Researcher: The target is a putative bacterial endonuclease, and the binder is a nanobody. Both are numbered sequentially along the chains shown here.
Target sequence: MEKYYVYLLVSLMDNSWYIGYTSNLDERIIQHNSGRTITTSKKMPWEILYYEVSFTKQDAIAREKYLKSGMGRRYLKNRLKNQLDF
Starting nanobody: QVQLVEYGGGSVQAGGYLRLSCVASGSISSFTALGWYRQAPGKERELVASIQSNGKTNYADSVKGRFTISRDNAKNTVYLQMNSLKPEDTAVYYCAAFTLGPDRQRYWGQGTQVTVSS

Modelled complex:
Amino acid sequence: MEKYYVYLLVSLMDNSWYIGYTSNLDERIIQHNSGRTITTSKKMPWEILYYEVSFTKQDAIAREKYLKSGMGRRYLKNRLKNQLDF
Amino acid sequence: QVQLVEYGGGSVQAGGYLRLSCVASGSISSFTALGWYRQAPGKERELVASIQSNGKTNYADSVKGRFTISRDNAKNTVYLQMNSLKPEDTAVYYCAAFTLGPDRQRYWGQGTQVTVSS
Repeated sequence: MEKYYVYLLVSLMDNSWYIGYTSNLDERIIQHNSGRTITTSKKMPWEILYYEVSFTKQDAIAREKYLKSGMGRRYLKNRLKNQLDF
Repeated sequence: QVQLVEYGGGSVQAGGYLRLSCVASGSISSFTALGWYRQAPGKERELVASIQSNGKTNYADSVKGRFTISRDNAKNTVYLQMNSLKPEDTAVYYCAAFTLGPDRQRYWGQGTQVTVSS
């Protein structure tokens, strides 16, 4: 059974967000923290804050697009409010 | 469960130096990132320095060139060497450990006071 993860990372340096998708969540987080991904290398380290699982790539891609939108960001802030209030 | 205990805090004159240590009750090699945070009165806690298991370090701009994070896995200890201290560095300093991955574990020390007088 193939799994596709749509995930949210938070920068421990400045609390900025990064949203992506992957079939291998552990490996992708290591890659973001390796300094080899241009968009995330300046704000390492990154910690996972949230993820969702889809069983088709197409659904993961569609979900990633939604979560990157203004409506998606509002959805995540509301869903994660207790986690974001450290 | 891992416990973290900070040592080495105290009072020092501006221009001086201190070395903080953080001793863990378990192996620090099991964490993907170790770090030092600080919190001054009335301010938010901020990450000062981090060191990852792969050796990468990151520093807040305010401490670059003055502070150095390092670790000794054999002693289960992470260090913060603080040079050229300024009154603005006055804060409670906290050690932290993170797995960063989907298991998402965070551990915090109790904090140690650093006071830098002019």
How does the starting design sit on the target?

Modeller: Everything here, poses and outcomes alike, is computed rather than measured, so experiments could disagree. In the model, the nanobody leans on the target with its second and third CDR loops, plus Leu47 from the framework. Leu47 rests on the target's Leu12 and Met13. In CDR2, Ser50 lies against Pro45 and Asn58 against Met44, while the side chains of Gln52 and Lys56 hydrogen-bond to the backbone of Asn33 and Ser34. In CDR3, Phe98 meets Leu12, Leu100 covers Pro45 and Glu47 and pairs backbone to backbone with Ile48, and Pro102 sits among Leu25, Asp26 and Ile29. Arg104 and Arg106 both form salt bridges with Glu47. This design is the first reference, meaning the best so far.

Researcher: The first round makes three CDR3 substitutions together: Phe98 to Met, Pro102 to Ile and Arg106 to Lys. What happens?

Modeller: The trio comes out ahead in the prediction and becomes the reference. The contacts don't explain why, since they mostly thin out. Met98 only grazes Leu12, Ile102 keeps Leu25 and Asp26 but leaves Ile29, and Lys106 keeps the salt bridge with Glu47 but leaves Phe86. Leu100 also loses its backbone pairing with Ile48. No single substitution can be credited.

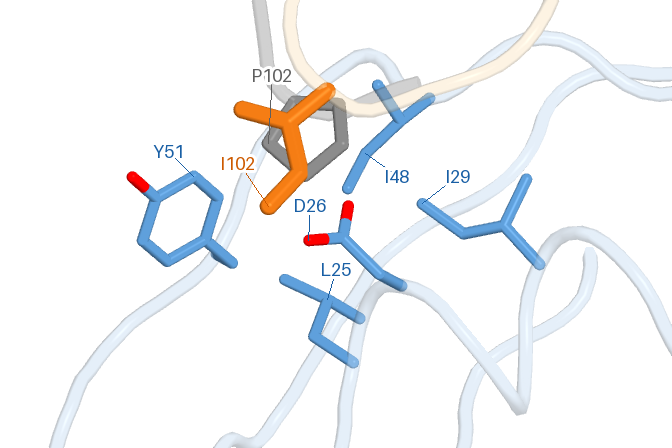
Pro102 to Ile is shown near the target's Leu25, Asp26, Ile29, Ile48 and Tyr51, with the old side chain gray, the new one orange and the target's residues blue. In every panel, a dashed line is a polar contact in that particular model; the text goes by what most predictions agree on, which may be fewer bonds.

Researcher: Next, Leu100 to Gln, alone, in the middle of CDR3.

Modeller: A large predicted loss, so the reference stands. Leu100 there makes light contact with Leu12, Ile29, Asn33, Pro45 and Trp46. With Gln100 the model finds no placement it trusts, so there are no new contacts to read. A likely reason is that a polar side chain suits this largely greasy patch poorly.

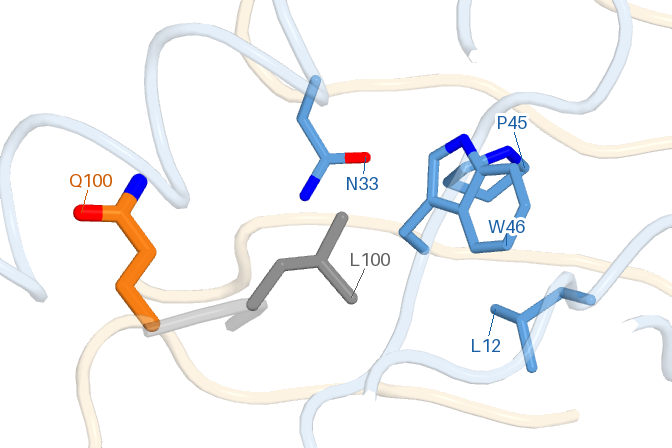
Leu100 to Gln is drawn beside the target's Leu12, Asn33, Pro45 and Trp46.

Researcher: What about Ile102 to Lys, which puts a positive charge near the target's Asp26?

Modeller: Predicted affinity is lower, and Ile102 stays. On paper the contacts improve: Lys102 keeps Leu25 and Asp26, reaches Tyr51, and adds a salt bridge and a backbone hydrogen bond to Asp26. The binder's Lys56 also settles on Met44. So the contact list doesn't account for the loss. Perhaps the new charge costs more to bury beside Leu25 than its pairing returns, but that is only an inference.

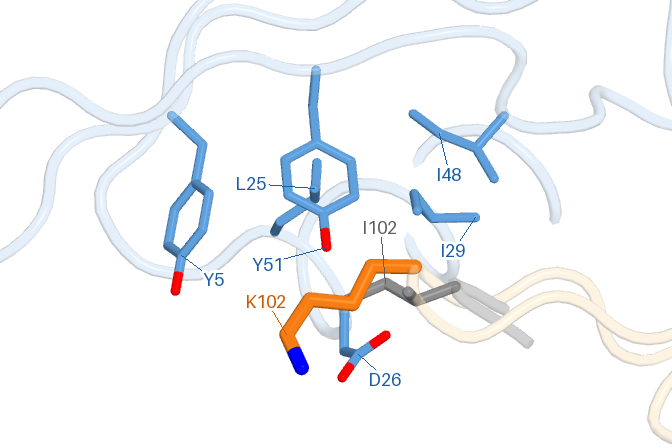
Ile102 to Lys appears with the target's Tyr5, Leu25, Asp26, Ile29, Ile48 and Tyr51.

Researcher: Back to position 100, with Leu100 to Tyr.

Modeller: This is predicted to destabilize the complex badly, and the reference is unchanged. The leucine's light contacts around Leu12, Asn33 and Pro45 have no reliable replacement, because the pose itself is uncertain. Tyrosine is bulkier and carries a polar hydroxyl, and either feature may be unwelcome here.

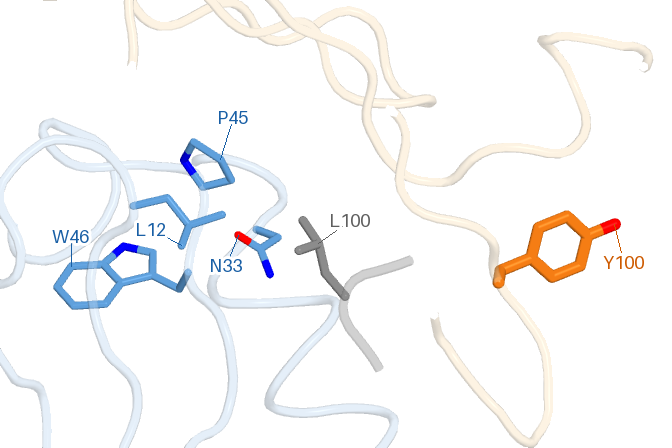
Leu100 to Tyr is laid onto the earlier design's pose, near the target's Leu12, Asn33, Pro45 and Trp46.

Researcher: Does the same Leu100 to Tyr fare differently alongside Ser50 to Arg and Lys56 to Arg in CDR2?

Modeller: It falls far behind in the prediction again, and nothing is carried forward. In the reference, Ser50 rests on Pro45 and Lys56 lightly meets Ser34 and Gly35; none of the three new side chains has a dependable position. Tyr100 alone already brings a large predicted loss, so this round can't say whether either arginine helps or harms.

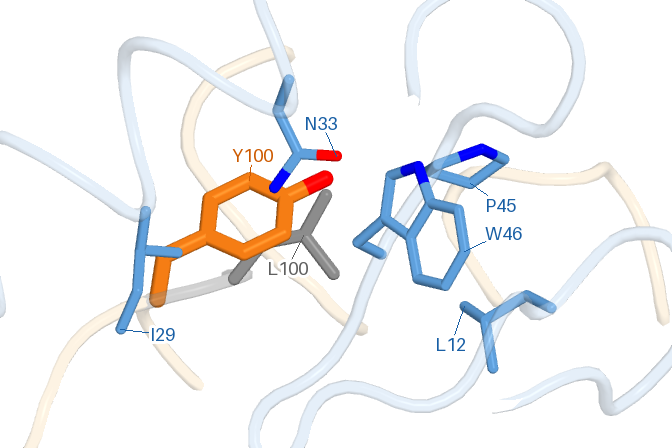
Leu100 to Tyr, from the triple substitution, is seen with the target's Leu12, Ile29, Asn33, Pro45 and Trp46.

Researcher: Now leave Leu100 alone and combine Ser50 to Val, Tyr59 to Ile and Lys106 to Ala.

Modeller: The combination comes out behind in the prediction, so all three are dropped. Val50 still lies on Pro45, Ile59 brushes Met13 much as Tyr59 does, and Leu100 even gains firmer contact with Pro45. The clear cost is at position 106, where alanine has no charge to pair with Glu47. That probably contributes, though the round doesn't isolate it.

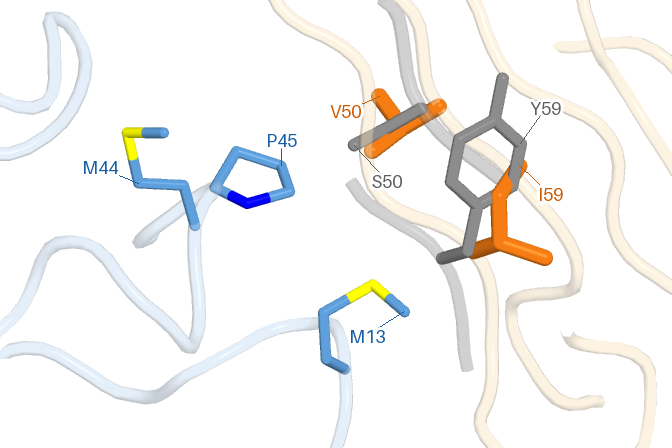
Ser50 to Val and Tyr59 to Ile are shown against the target's Met13, Met44 and Pro45.

Researcher: Another triple: Gln52 to Asn in CDR2, with Leu100 to Ser and Lys106 to Tyr in CDR3.

Modeller: A large predicted loss; the reference holds. It has Gln52 lightly touching Asn33, Met44 and Pro45, Leu100 in its greasy patch, and Lys106 paired with Glu47. The model can't place the replacements with any certainty. Ser100 is small and polar and Tyr106 gives up the positive charge, so either could be to blame, but the round can't separate them.

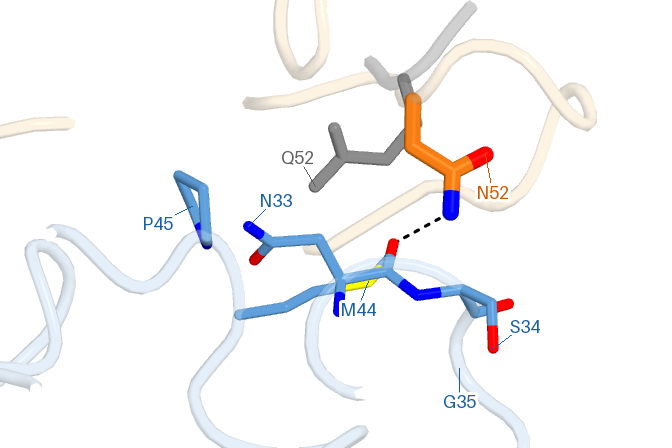
Gln52 to Asn is pictured among the target's Asn33, Ser34, Gly35, Met44 and Pro45.

Researcher: Leu100 to Ile keeps the side chain greasy and the same size. Is that tolerated?

Modeller: No, predicted affinity is much lower, and leucine remains in the reference. Again no trustworthy pose emerges to show what replaces its contacts with Leu12, Asn33 and Pro45. Since the two residues differ only in where the side chain branches, the inference is that shape matters here as well as greasiness.

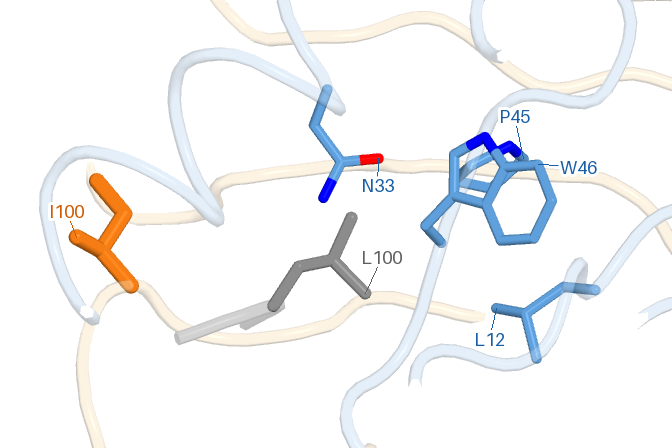
Leu100 to Ile is laid onto the earlier design's pose, by the target's Leu12, Asn33, Pro45 and Trp46.

Researcher: Then Leu100 to Phe, together with Ser50 to Asn and Ile102 to Leu.

Modeller: The set is predicted to destabilize the complex by a wide margin, and none of it is kept. The reference has Ser50 on Pro45 and Ile102 on Leu25 and Asp26, but the model gives no reliable view of what the new residues do. Phe100 may simply be too bulky, yet with three changes at once the blame can't be assigned.

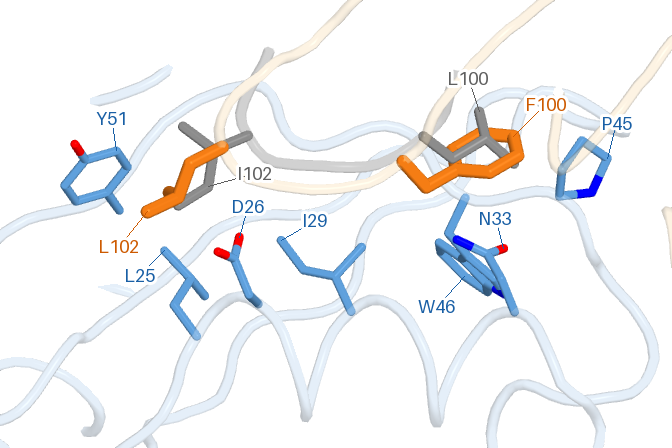
Leu100 to Phe and Ile102 to Leu are drawn with the target's Leu25, Asp26, Ile29, Asn33, Pro45, Trp46 and Tyr51.

Researcher: What if the side chain goes altogether, with Leu100 to Gly?

Modeller: Another large predicted loss, so Leu100 stays. Glycine has no side chain to offer Leu12, Ile29 or Pro45, which is the likely reason, although the uncertain pose prevents a direct comparison.

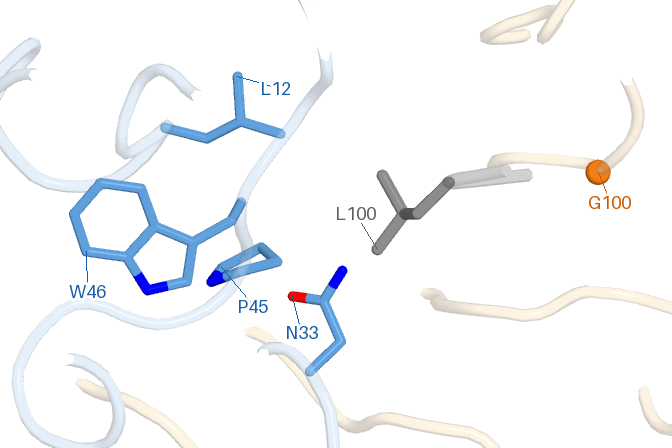
Leu100 to Gly is laid onto the earlier design's pose, close to the target's Leu12, Asn33, Pro45 and Trp46.

Researcher: Turn to CDR2: Ser50 to Asp, Asn58 to Tyr and Tyr59 to Phe, all together.

Modeller: They come out far behind in the prediction, and the reference is unchanged. Asp50 stays on Pro45 and Phe59 still skims Met13. Asn58, however, has side-chain hydrogen bonds to the backbone of Lys42 and Met44, whereas Tyr58 just lies against Met44. Elsewhere, Met98 and Lys106 gain contact with Leu12 and Glu47, while Arg104 draws back from Glu47. Losing the polar bonds at 58 may matter, but the round doesn't prove it.

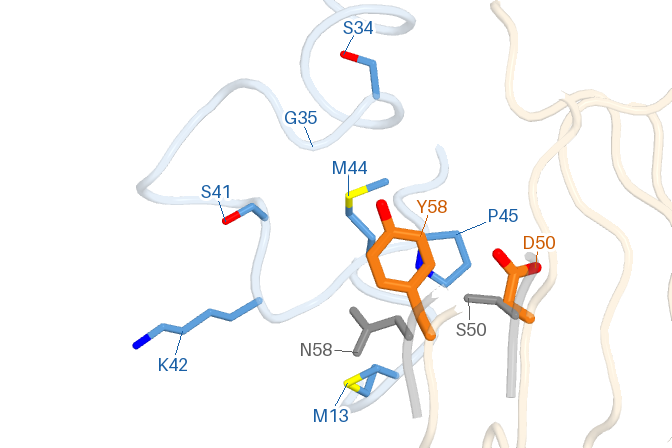
Ser50 to Asp and Asn58 to Tyr are seen near the target's Met13, Ser34, Gly35, Ser41, Lys42, Met44 and Pro45.

Researcher: Now Gln52 to Val on its own.

Modeller: Predicted affinity is higher, and Val52 joins the reference. Gln52 has only loose contact with Asn33, Met44 and Pro45; Val52 sits squarely on Met44. Around it, Thr32 meets Asn33, Ala33 meets Pro45 and Lys56 meets Met44. A small greasy side chain plausibly suits Met44 better than a polar one, and here the substitution stands alone, so the predicted gain belongs to it.

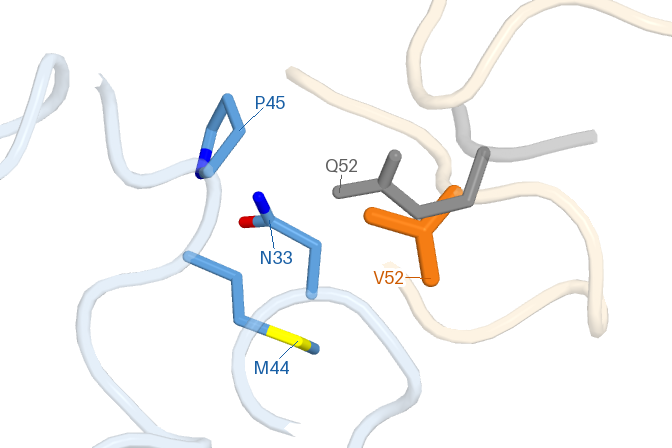
Gln52 to Val is shown beside the target's Asn33, Met44 and Pro45.

Researcher: Can position 52 take something longer? Val52 to Met comes with Ser50 to Thr and Tyr59 to Trp.

Modeller: The prediction calls it level, so the reference stays as it is. Met52 touches Asn33, Met44 and Pro45, more than Val52 does. Against that, Thr50 keeps Pro45 but loses serine's side-chain bond to the backbone of Met44, and Thr32 and Ala33 lose their contacts. Asn58 gains Met44 but drops a bond to the backbone of Ser41. Trp59 still only skims Met13. Gains and losses may cancel out.

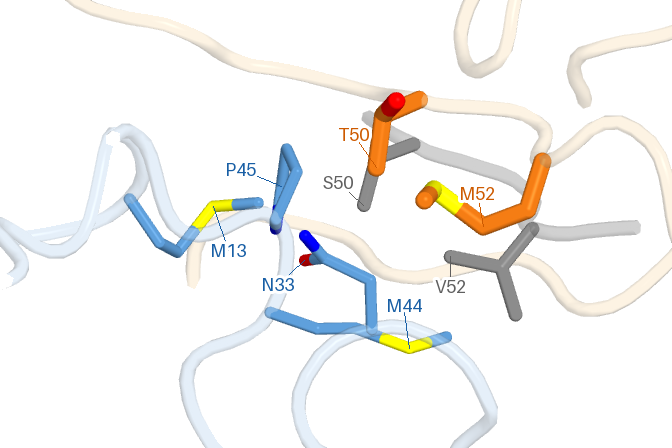
Ser50 to Thr and Val52 to Met are pictured with the target's Met13, Asn33, Met44 and Pro45.

Researcher: Next, Asn54 to Gly and Tyr59 to Trp in CDR2, plus Thr99 to Leu in CDR3.

Modeller: This round is predicted to stabilize the complex, and all three substitutions enter the reference. The contacts don't say why. Gly54 gives up asparagine's side-chain bond to the backbone of Ser34, Trp59 touches Met13 as lightly as tyrosine does, and position 99 has no lasting contact before or after. Arg104 even leaves Ile48. The credit stays with the group.

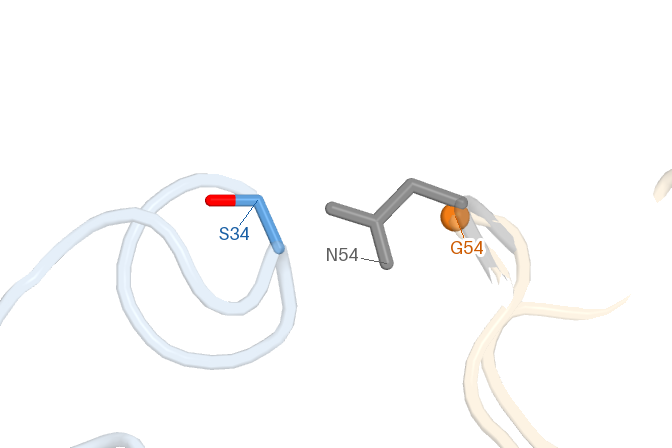
Asn54 to Gly is drawn next to the target's Ser34.

Researcher: With that as the reference, try Ile102 to Trp.

Modeller: A large predicted loss, and Ile102 is retained. Oddly, Trp102 keeps everything isoleucine has: Leu25, Asp26 and Tyr51, plus the backbone hydrogen bond to Asp26. Arg104 regains Ile48, but Leu100 lets go of Leu12. Tryptophan is much larger, so crowding is a reasonable guess that the contacts alone can't confirm.

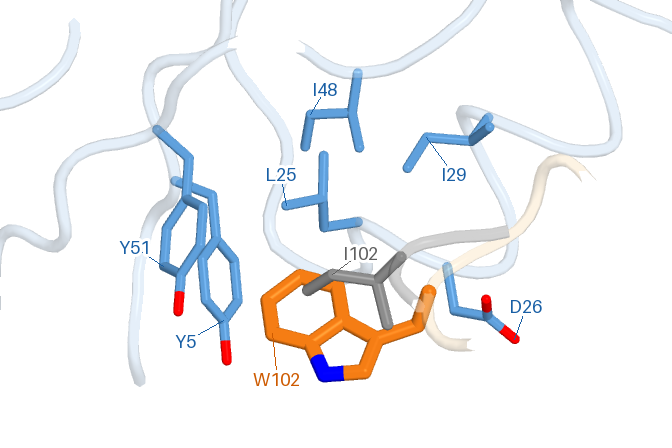
Ile102 to Trp appears beside the target's Tyr5, Leu25, Asp26, Ile29, Ile48 and Tyr51.

Researcher: The surroundings have changed since Leu100 to Tyr was tried. Does it behave differently now?

Modeller: No, it again falls far behind in the prediction, and leucine stays. This time the contacts are readable. Leu100 rests on Leu12 and Pro45; Tyr100 leaves both and merely grazes Ile30. Ser50 gains a bond to the backbone of Met44, Val52 meets Ser34 and Met98 meets Pro45, but these don't make up for it. Tyrosine's bulk or polarity probably keeps it out of leucine's place.

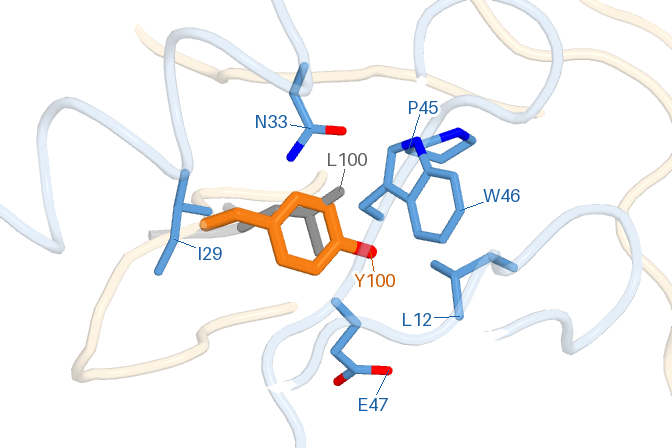
Leu100 to Tyr is shown in the updated design, with the target's Leu12, Ile29, Asn33, Pro45, Trp46 and Glu47.

Researcher: And Leu100 to Val, greasy but shorter?

Modeller: It comes out behind, though less steeply than tyrosine, and isn't adopted. Val100 shifts to Asn33 and loses Leu12 and Pro45, perhaps because it is too short to hold both. Ser50 bonds to the backbone of Met44 and Met98 reaches Pro45, but Thr32 loses Asn33 and Asn58 loses its bond to the backbone of Met44.

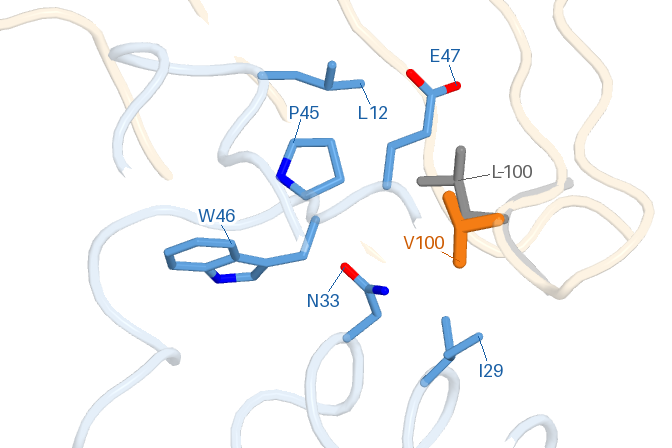
Leu100 to Val is seen among the target's Leu12, Ile29, Asn33, Pro45, Trp46 and Glu47.

Researcher: One that shuffles charges: Leu100 to Lys, Arg104 to Lys and Lys106 to Glu.

Modeller: Predicted affinity drops sharply, and the reference is untouched. In it, Arg104 and Lys106 both form salt bridges with Glu47, and Arg104 also bonds to the backbone of Ile48. The model can't place the new trio reliably. Glu106 would set a negative charge near the negative Glu47, a likely problem, but Lys100 may be just as costly.

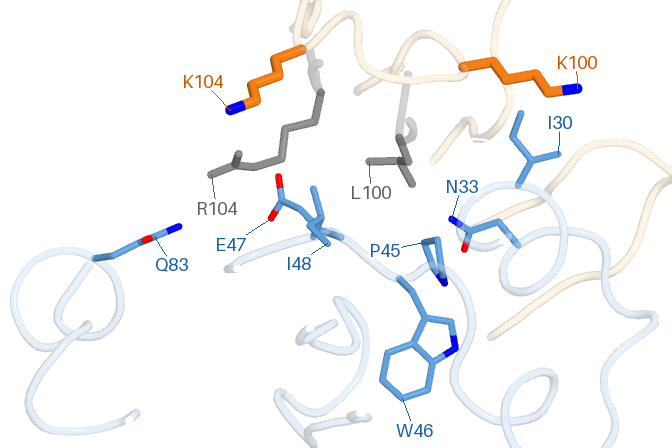
Leu100 to Lys and Arg104 to Lys are laid onto the earlier design's pose, with the target's Ile30, Asn33, Pro45, Trp46, Glu47, Ile48 and Gln83.

Researcher: So which design stands best overall, and how far has it come?

Modeller: The reference set by Asn54 to Gly, Tyr59 to Trp and Thr99 to Leu is the overall best. It also carries Gln52 to Val, Phe98 to Met, Pro102 to Ile and Arg106 to Lys, and its predicted gain over the starting design is large.
Best design: QVQLVEYGGGSVQAGGYLRLSCVASGSISSFTALGWYRQAPGKERELVASIVSGGKTNWADSVKGRFTISRDNAKNTVYLQMNSLKPEDTAVYYCAAMLLGIDRQKYWGQGTQVTVSS

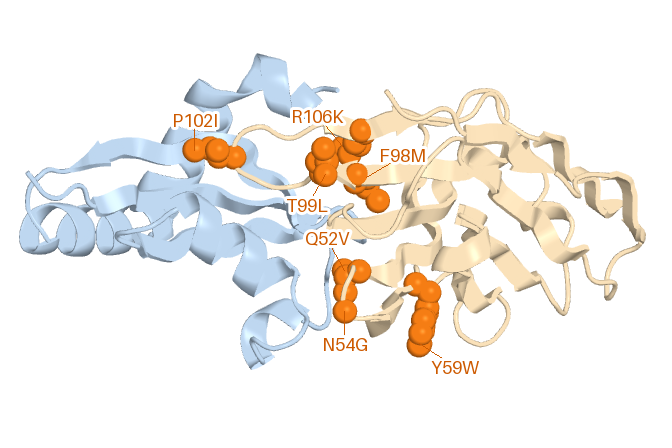
The whole complex has the target in pale blue and the binder in pale orange, with side chains that differ from the start as orange spheres.

Researcher: What, then, does this target want from a binder?

Modeller: Above all, the predictions favor leucine at position 100, against the target's Leu12 and Pro45. Every replacement tried there alone, whether polar, bulky, shorter, differently branched or absent, brings a predicted loss. At 102, they favor a mid-sized greasy residue such as isoleucine beside Leu25, Asp26 and Tyr51; lysine and tryptophan each lose alone, even with good contacts.

At 52, a small greasy side chain on Met44 is favored over glutamine, and methionine looks tolerable within a mixed set. Around Glu47, the predictions favor positive charge: Arg104 and Lys106 both pair with it, and every set that removes the charge at 106 loses, though always with other changes present. Ser50 on Pro45 and Asn58, bonding to the target's backbone, look worth keeping, but their replacements were only tried in groups.

The gains that came with positions 54, 59, 98 and 99 are less instructive, because nothing isolates them and the contacts don't explain them. The broader caution is that a longer contact list doesn't guarantee a better prediction, as Lys102 shows.